Side-chain replacements in a nanobody against a peptidase A2 domain protein

The target is a peptidase A2 domain-containing protein from unclassified Candidatus Omnitrophota.

Target sequence: MTLLRIPYCQISTSQLPFQKHKNLPFLKVGLQNHNSQAVKLVAFIDTGAQWCLFSKSYAKILGIHDYKSGVPILISGIGGNVPQNTAYFHDLTLAIFNDQKHPNYKDAVKIDTKVGFLEKDIGVAGILGVYGFLDHFKFIANIPQQYFEIEYLF

Starting nanobody, numbered sequentially along the chain: QVQLVESGGGLVQAGGSLRLSCAASGFTDDPMSMAWYRQAPGKEREWVAAIETRSGSTRYADSVKGRFTISRDNAKNTVYLQMNSLKPEDTAVYYCNVRALSLATGRENYWGQGTQVTVSA

The predicted pose of the binder on its target:
């Protein structure tokens, strides 16, 4: 089992308009459809999200020509009055890199899971939720010292 | 509806080998991972090995690395555990575990009835 300690310090990608939100737990991960169809991205760990959700822009890179070919699930905010967003679910592999600075698929923790591609963009590359991500990890937030830790558990 | 049927257990001398099988059927959604657990008398159930069904990625408990191999027949939803260089401390009831994700109900976790493995000195 590998314990990762990761600073809350912002990890920048060119696709993240919310880089202004510096105290969030971002994790570099891989999405993989098949061995040759993969993408690396920085995703937000959200203990309040049921599912892992990603920008639809990644679907074609992963060889999914129409992201809407997945199973549609309605995603709504608190109270139900927020404009609705639909996620289209696909079976993919989530890769958690042991080395966050030099990601390597060879030694990554790989989790076969269901992920949703969002119809409406939400300003993040991805969200890592409970089912298919957090349900595999012990997650510790240390806000005063500005790091989080994850440890892969069975 | 969901059925997990283990087979292949038995009595074997230390240093010997056994191959366990678990046939899984009755799933609405394909399983995400398959695993073997074991429970020795007087001890808690412990994880032994796992395989991710789509990627084929495998993981092993430290106590069995290099001796046990988990594998899967993609066509049949059958998972195997090849156990080599068996030791008396491997004596346990071995359980098949299957995990699935359902978009309707979330994480689903199924267990077989177990198969006895006894390793004599």

All structures and binding effects here are a model's computed estimates, not measurements.

Would changing the binder's Arg54 to Leu be a step backward? Yes, predicted binding worsens sharply, and the model cannot place the variant reliably. This CDR2 arginine hydrogen-bonds to the target's Asn33, Asp91 and Asp112. Leucine's side chain makes no hydrogen bonds, which may matter here. The starting design remains the baseline.

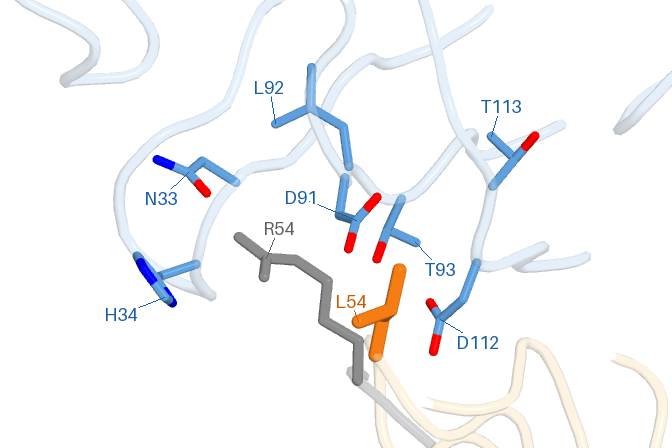
Arg54 to Leu overlaid on the earlier pose, old side chain gray and new orange, with target residues including Asn33, Asp91 and Asp112 in blue. Throughout, dashed lines are the polar contacts of just the one model drawn; the text counts only contacts that most of the models share.

Does predicted binding survive Asp29 to Phe intact? No, it weakens greatly, leaving no trustworthy pose. This CDR1 aspartate has no stable contact with the target, so contacts do not explain the loss.

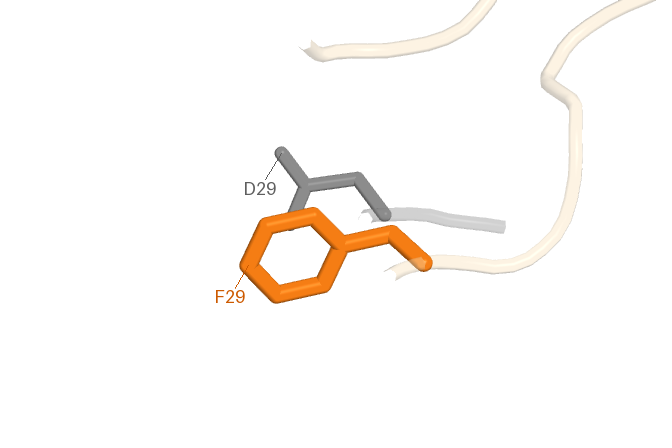
Asp29 to Phe overlaid on the earlier pose, with no target residue near enough to draw.

Is the variant with Leu101 to Ser and Arg107 to Met, both in CDR3, a stronger binder? No, it is predicted to be much weaker. The small serine keeps the target's Lys114 but loses Thr113. Methionine leaves the target's Tyr131 and gives up the salt bridge and hydrogen bond to Asp135. Either replacement could be responsible.

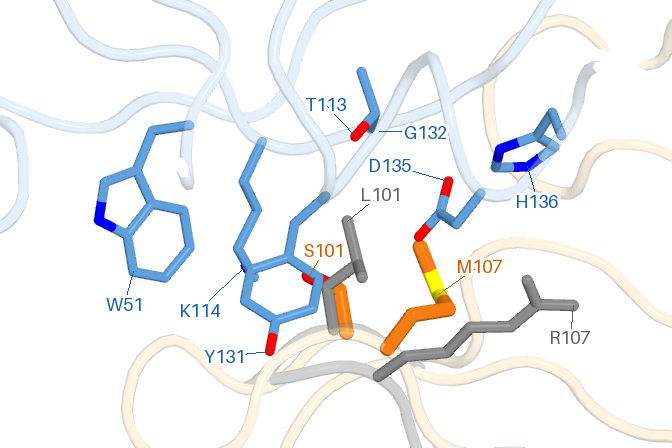
Leu101 to Ser and Arg107 to Met, near target Thr113, Lys114, Tyr131 and Asp135.

If we swap in Ser55 to His and Leu101 to Phe, does the binder hold on any differently? Yes, it is expected to lose hold badly, and its placement becomes uncertain. Ser55 in CDR2 hydrogen-bonds to the target's Asp112, while Leu101 rests against Thr113 and Lys114. Either ring might crowd its site.

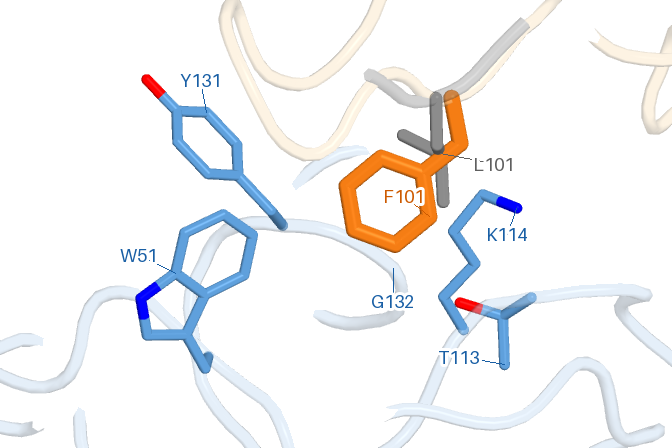
Leu101 to Phe, near target Trp51, Thr113 and Lys114.

What is your verdict on Ser57 to Ile with Leu101 to Phe: help, hindrance or neither? A hindrance, the model predicts. Position 57 in CDR2 still touches the target's Lys110, and phenylalanine extends to its Trp51, Tyr131 and Gly132. New hydrogen bonds appear elsewhere, but the binder's Thr53 loses its backbone bond to the target's Asp112. Wider contact need not mean a better fit.

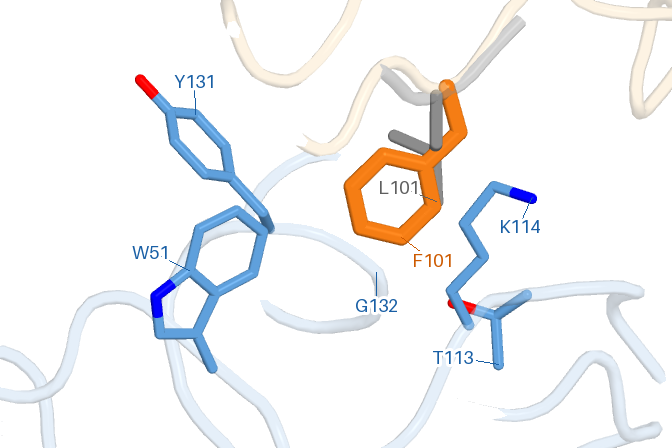
Leu101 to Phe, near target Trp51, Tyr131 and Gly132.

Would Leu103 to Arg set the binder back? Yes, predicted binding falls steeply, with no dependable pose. This CDR3 leucine nestles among the target's Trp51, Val71, Ile73, Phe89 and Lys114. Arginine probably suits the patch poorly, bringing a positive charge among oily groups and beside a lysine.

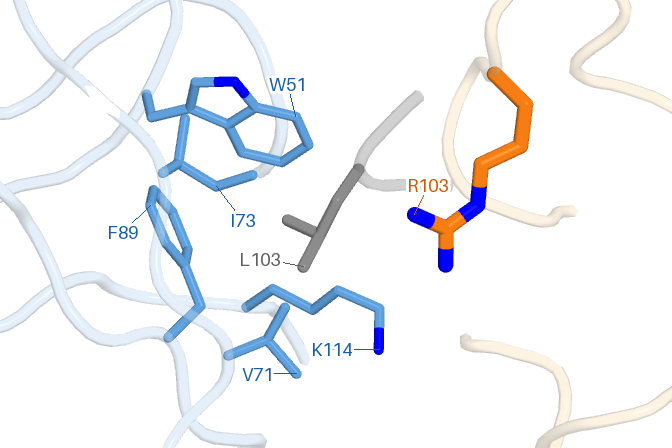
Leu103 to Arg overlaid on the earlier pose, near target Trp51, Val71, Ile73 and Phe89.

Does binding come through Glu52 to Gly intact? Yes, and it is predicted to improve. This CDR2 glutamate hydrogen-bonds to the backbone of the target's Asp112, but also puts its negative charge beside that aspartate's. Glycine only grazes Asp112. Relief from repulsion and crowding plausibly outweighs the lost bond, along with another lost between the binder's Arg107 and the target's Asp135. This variant becomes the baseline.

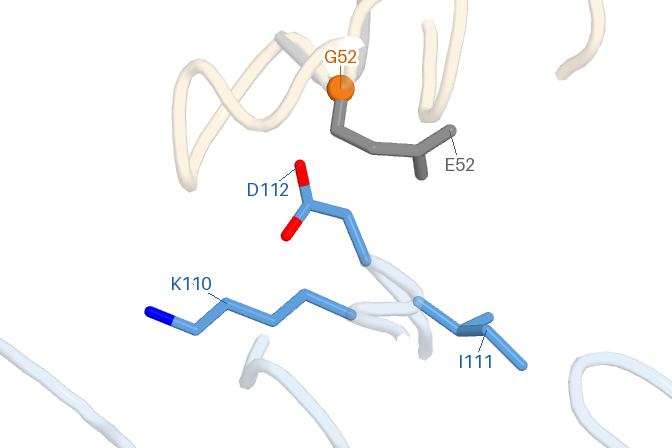
Glu52 to Gly, near target Lys110, Ile111 and Asp112.

Is the Gly52 to Tyr variant a stronger binder? No, it is modelled as weaker. Tyrosine reaches the target's Ile111, Asp112 and Phe154 and hydrogen-bonds to His136 and Tyr152. Meanwhile the binder's Met32, Arg54 and Ser57 lose touch with the target's Lys114, Leu92 and Lys110, respectively. The ring seems to win its contacts at its neighbors' expense.

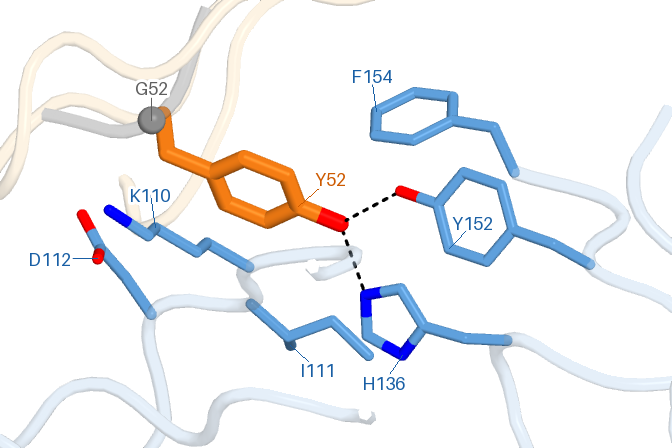
Gly52 to Tyr, near target Asp112, His136, Tyr152 and Phe154.

With Ala50 to Thr in CDR2, does the binder hold on any differently? Not really; the prediction is much as before. Alanine has no lasting target contact, and threonine merely brushes the target's Phe154, apparently too lightly to matter. The baseline keeps alanine.

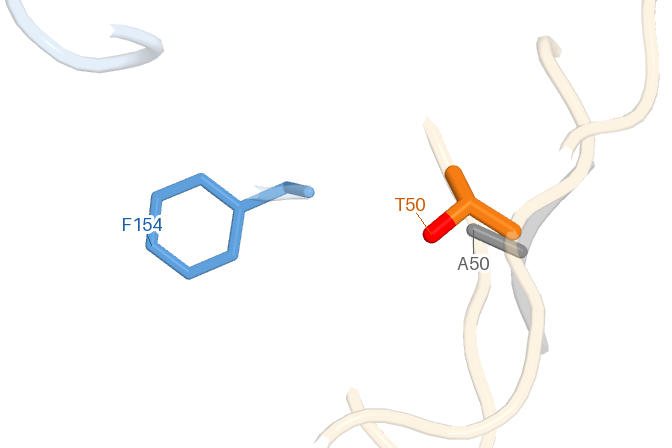
Ala50 to Thr, beside target Phe154.

Is Arg107 to Tyr a help, a hindrance or neither? It is a predicted hindrance. Both side chains lie against the target's Tyr131 and Asp135, but the binder's Leu101 now slips off the target's Thr113. A flexible, positive side chain may suit the acidic Asp135 better than a neutral ring does.

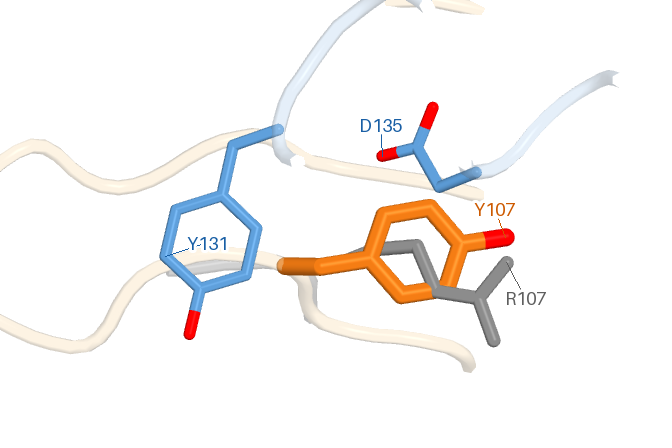
Arg107 to Tyr, beside target Tyr131 and Asp135.

Would Gly106 to Ile in CDR3 be a step backward? Yes, a large one in predicted binding. Isoleucine presses on the target's Trp51 and Tyr131, which glycine only skims. Yet the binder's Leu101 loses the target's Thr113, and Arg107 loses Tyr131. The loop may need glycine's small size or backbone freedom.

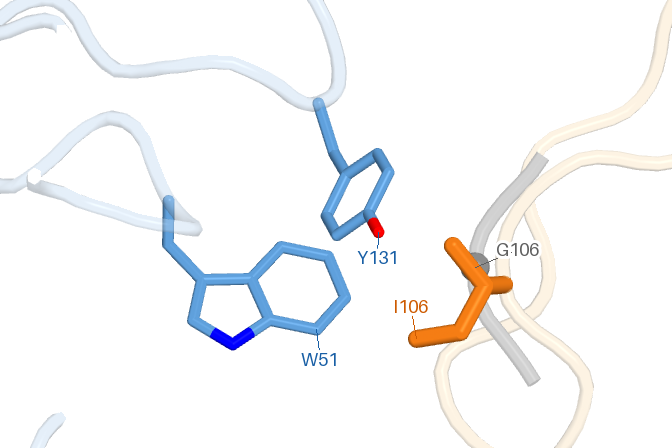
Gly106 to Ile, beside target Trp51 and Tyr131.

Does binding survive Gly52 to Val intact? No, it is expected to weaken severely, and no convincing pose emerges. Valine adds branched bulk where glycine scarcely meets the target's Asp112. Since uncharged valine and tyrosine both trail glycine, this position seems to need room as well as freedom from negative charge.

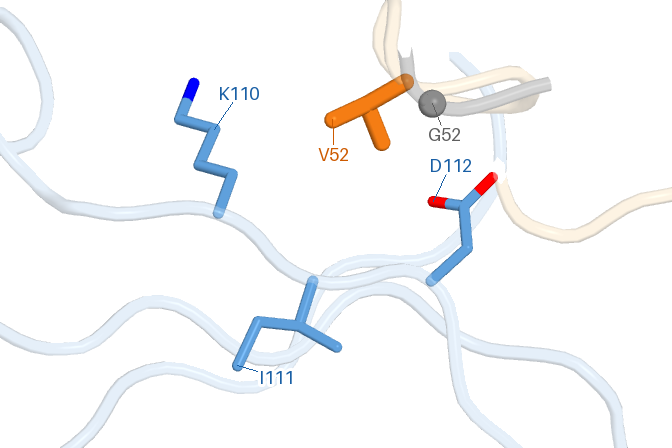
Gly52 to Val, near target Lys110, Ile111 and Asp112.

Is the variant with Arg54 to Leu and Glu108 to Leu a stronger binder? Yes, it is predicted to be stronger. Leu54 gives up arginine's hydrogen bonds to the target's Asn33 and Asp91, but keeps the backbone bond to Asp112 and lies against His34, Asp91 and Leu92. The binder's Asp30 gains a salt bridge to the target's Lys114, though it also nears the like-charged Asp91. Position 108 in CDR3 makes no stable contact either way.

Leu54 alone fared badly in the starting design, so its effect appears to depend on context, perhaps Gly52, Leu108 or both. Neither new replacement can take sole credit, and both enter the baseline.

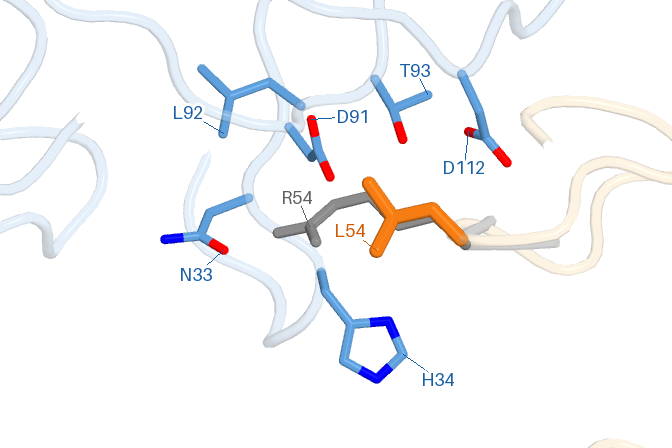
Arg54 to Leu, near target His34, Asp91, Leu92 and Asp112.

If we swap in Leu101 to Phe and Gly106 to Ala, does the grip change? Yes, the modelled hold is far weaker. In this baseline Leu101 already reaches the target's Trp51, Thr113, Lys114, Tyr131 and Gly132, so phenylalanine adds no partners. Alanine settles against Tyr131. Crowding is possible, but the contacts do not single out a cause.

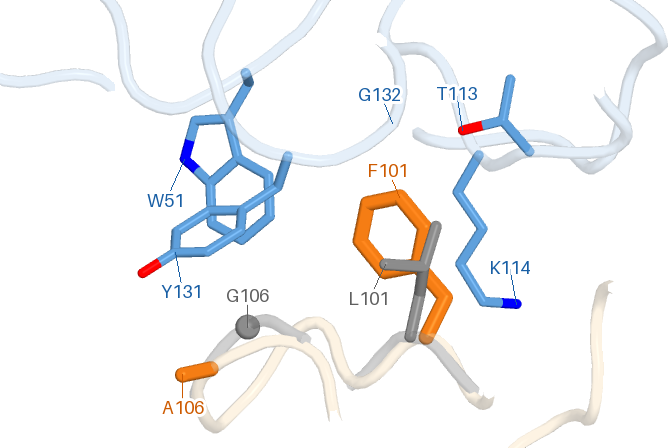
Leu101 to Phe and Gly106 to Ala, near target Trp51 and Tyr131.

What is your verdict on Leu101 to Asp with Gly106 to Tyr? A major hindrance to predicted binding. Of leucine's target partners, aspartate keeps only Tyr131, while the new tyrosine just grazes the target's Gln50 and Tyr131. The binder's Arg107 regains its salt bridge, but Asp30 loses its own. Lost nonpolar packing is a plausible cause, though the replacements are not tested separately.

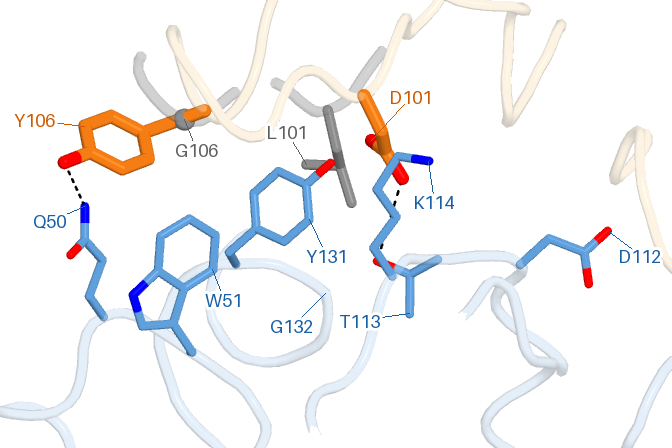
Leu101 to Asp and Gly106 to Tyr, near target Gln50, Trp51 and Tyr131.

Would Leu54 to Ser with Leu103 to Met be a step backward? Yes, predicted binding worsens greatly. Serine keeps the backbone bond to the target's Asp112 but none of leucine's packing, and methionine misses the target's Val71. The salt bridge from the binder's Asp30 also goes. Either site may contribute.

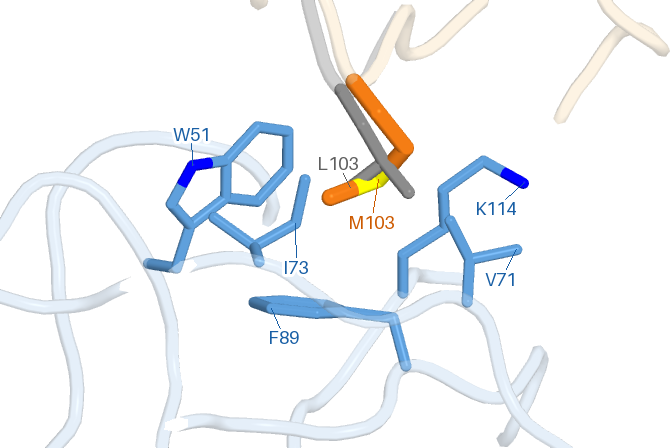
Leu103 to Met, near target Trp51, Val71, Ile73 and Phe89.

The best design carries Glu52 to Gly, Arg54 to Leu and Glu108 to Leu, and is predicted to bind far better than the start, in a confidently modelled complex.

Final sequence: QVQLVESGGGLVQAGGSLRLSCAASGFTDDPMSMAWYRQAPGKEREWVAAIGTLSGSTRYADSVKGRFTISRDNAKNTVYLQMNSLKPEDTAVYYCNVRALSLATGRLNYWGQGTQVTVSA

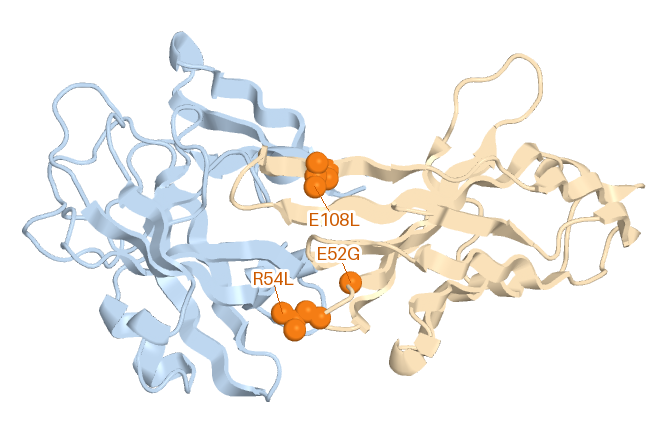
The final complex, target pale blue and binder pale orange, with changed side chains as orange spheres.

What does this target want? The predictions favor a CDR2 that hydrogen-bonds to the target's Asp112 through positions 53 to 55, with glycine at 52 and, alongside Gly52 and Leu108, leucine at 54. In CDR3 they favor leucines at 101 and 103 against the patch around the target's Trp51, glycine at 106, and arginine at 107 beside the target's Asp135. The binder's Asp30 and Met32 meet the target's Lys114, and its Tyr37, Trp47 and Arg59 meet Phe154, though these binder positions go untested. The predictions argue against acid or bulk at binder position 52, charge at 103, bulk at 106, phenylalanine at 29, and new contacts that displace existing ones.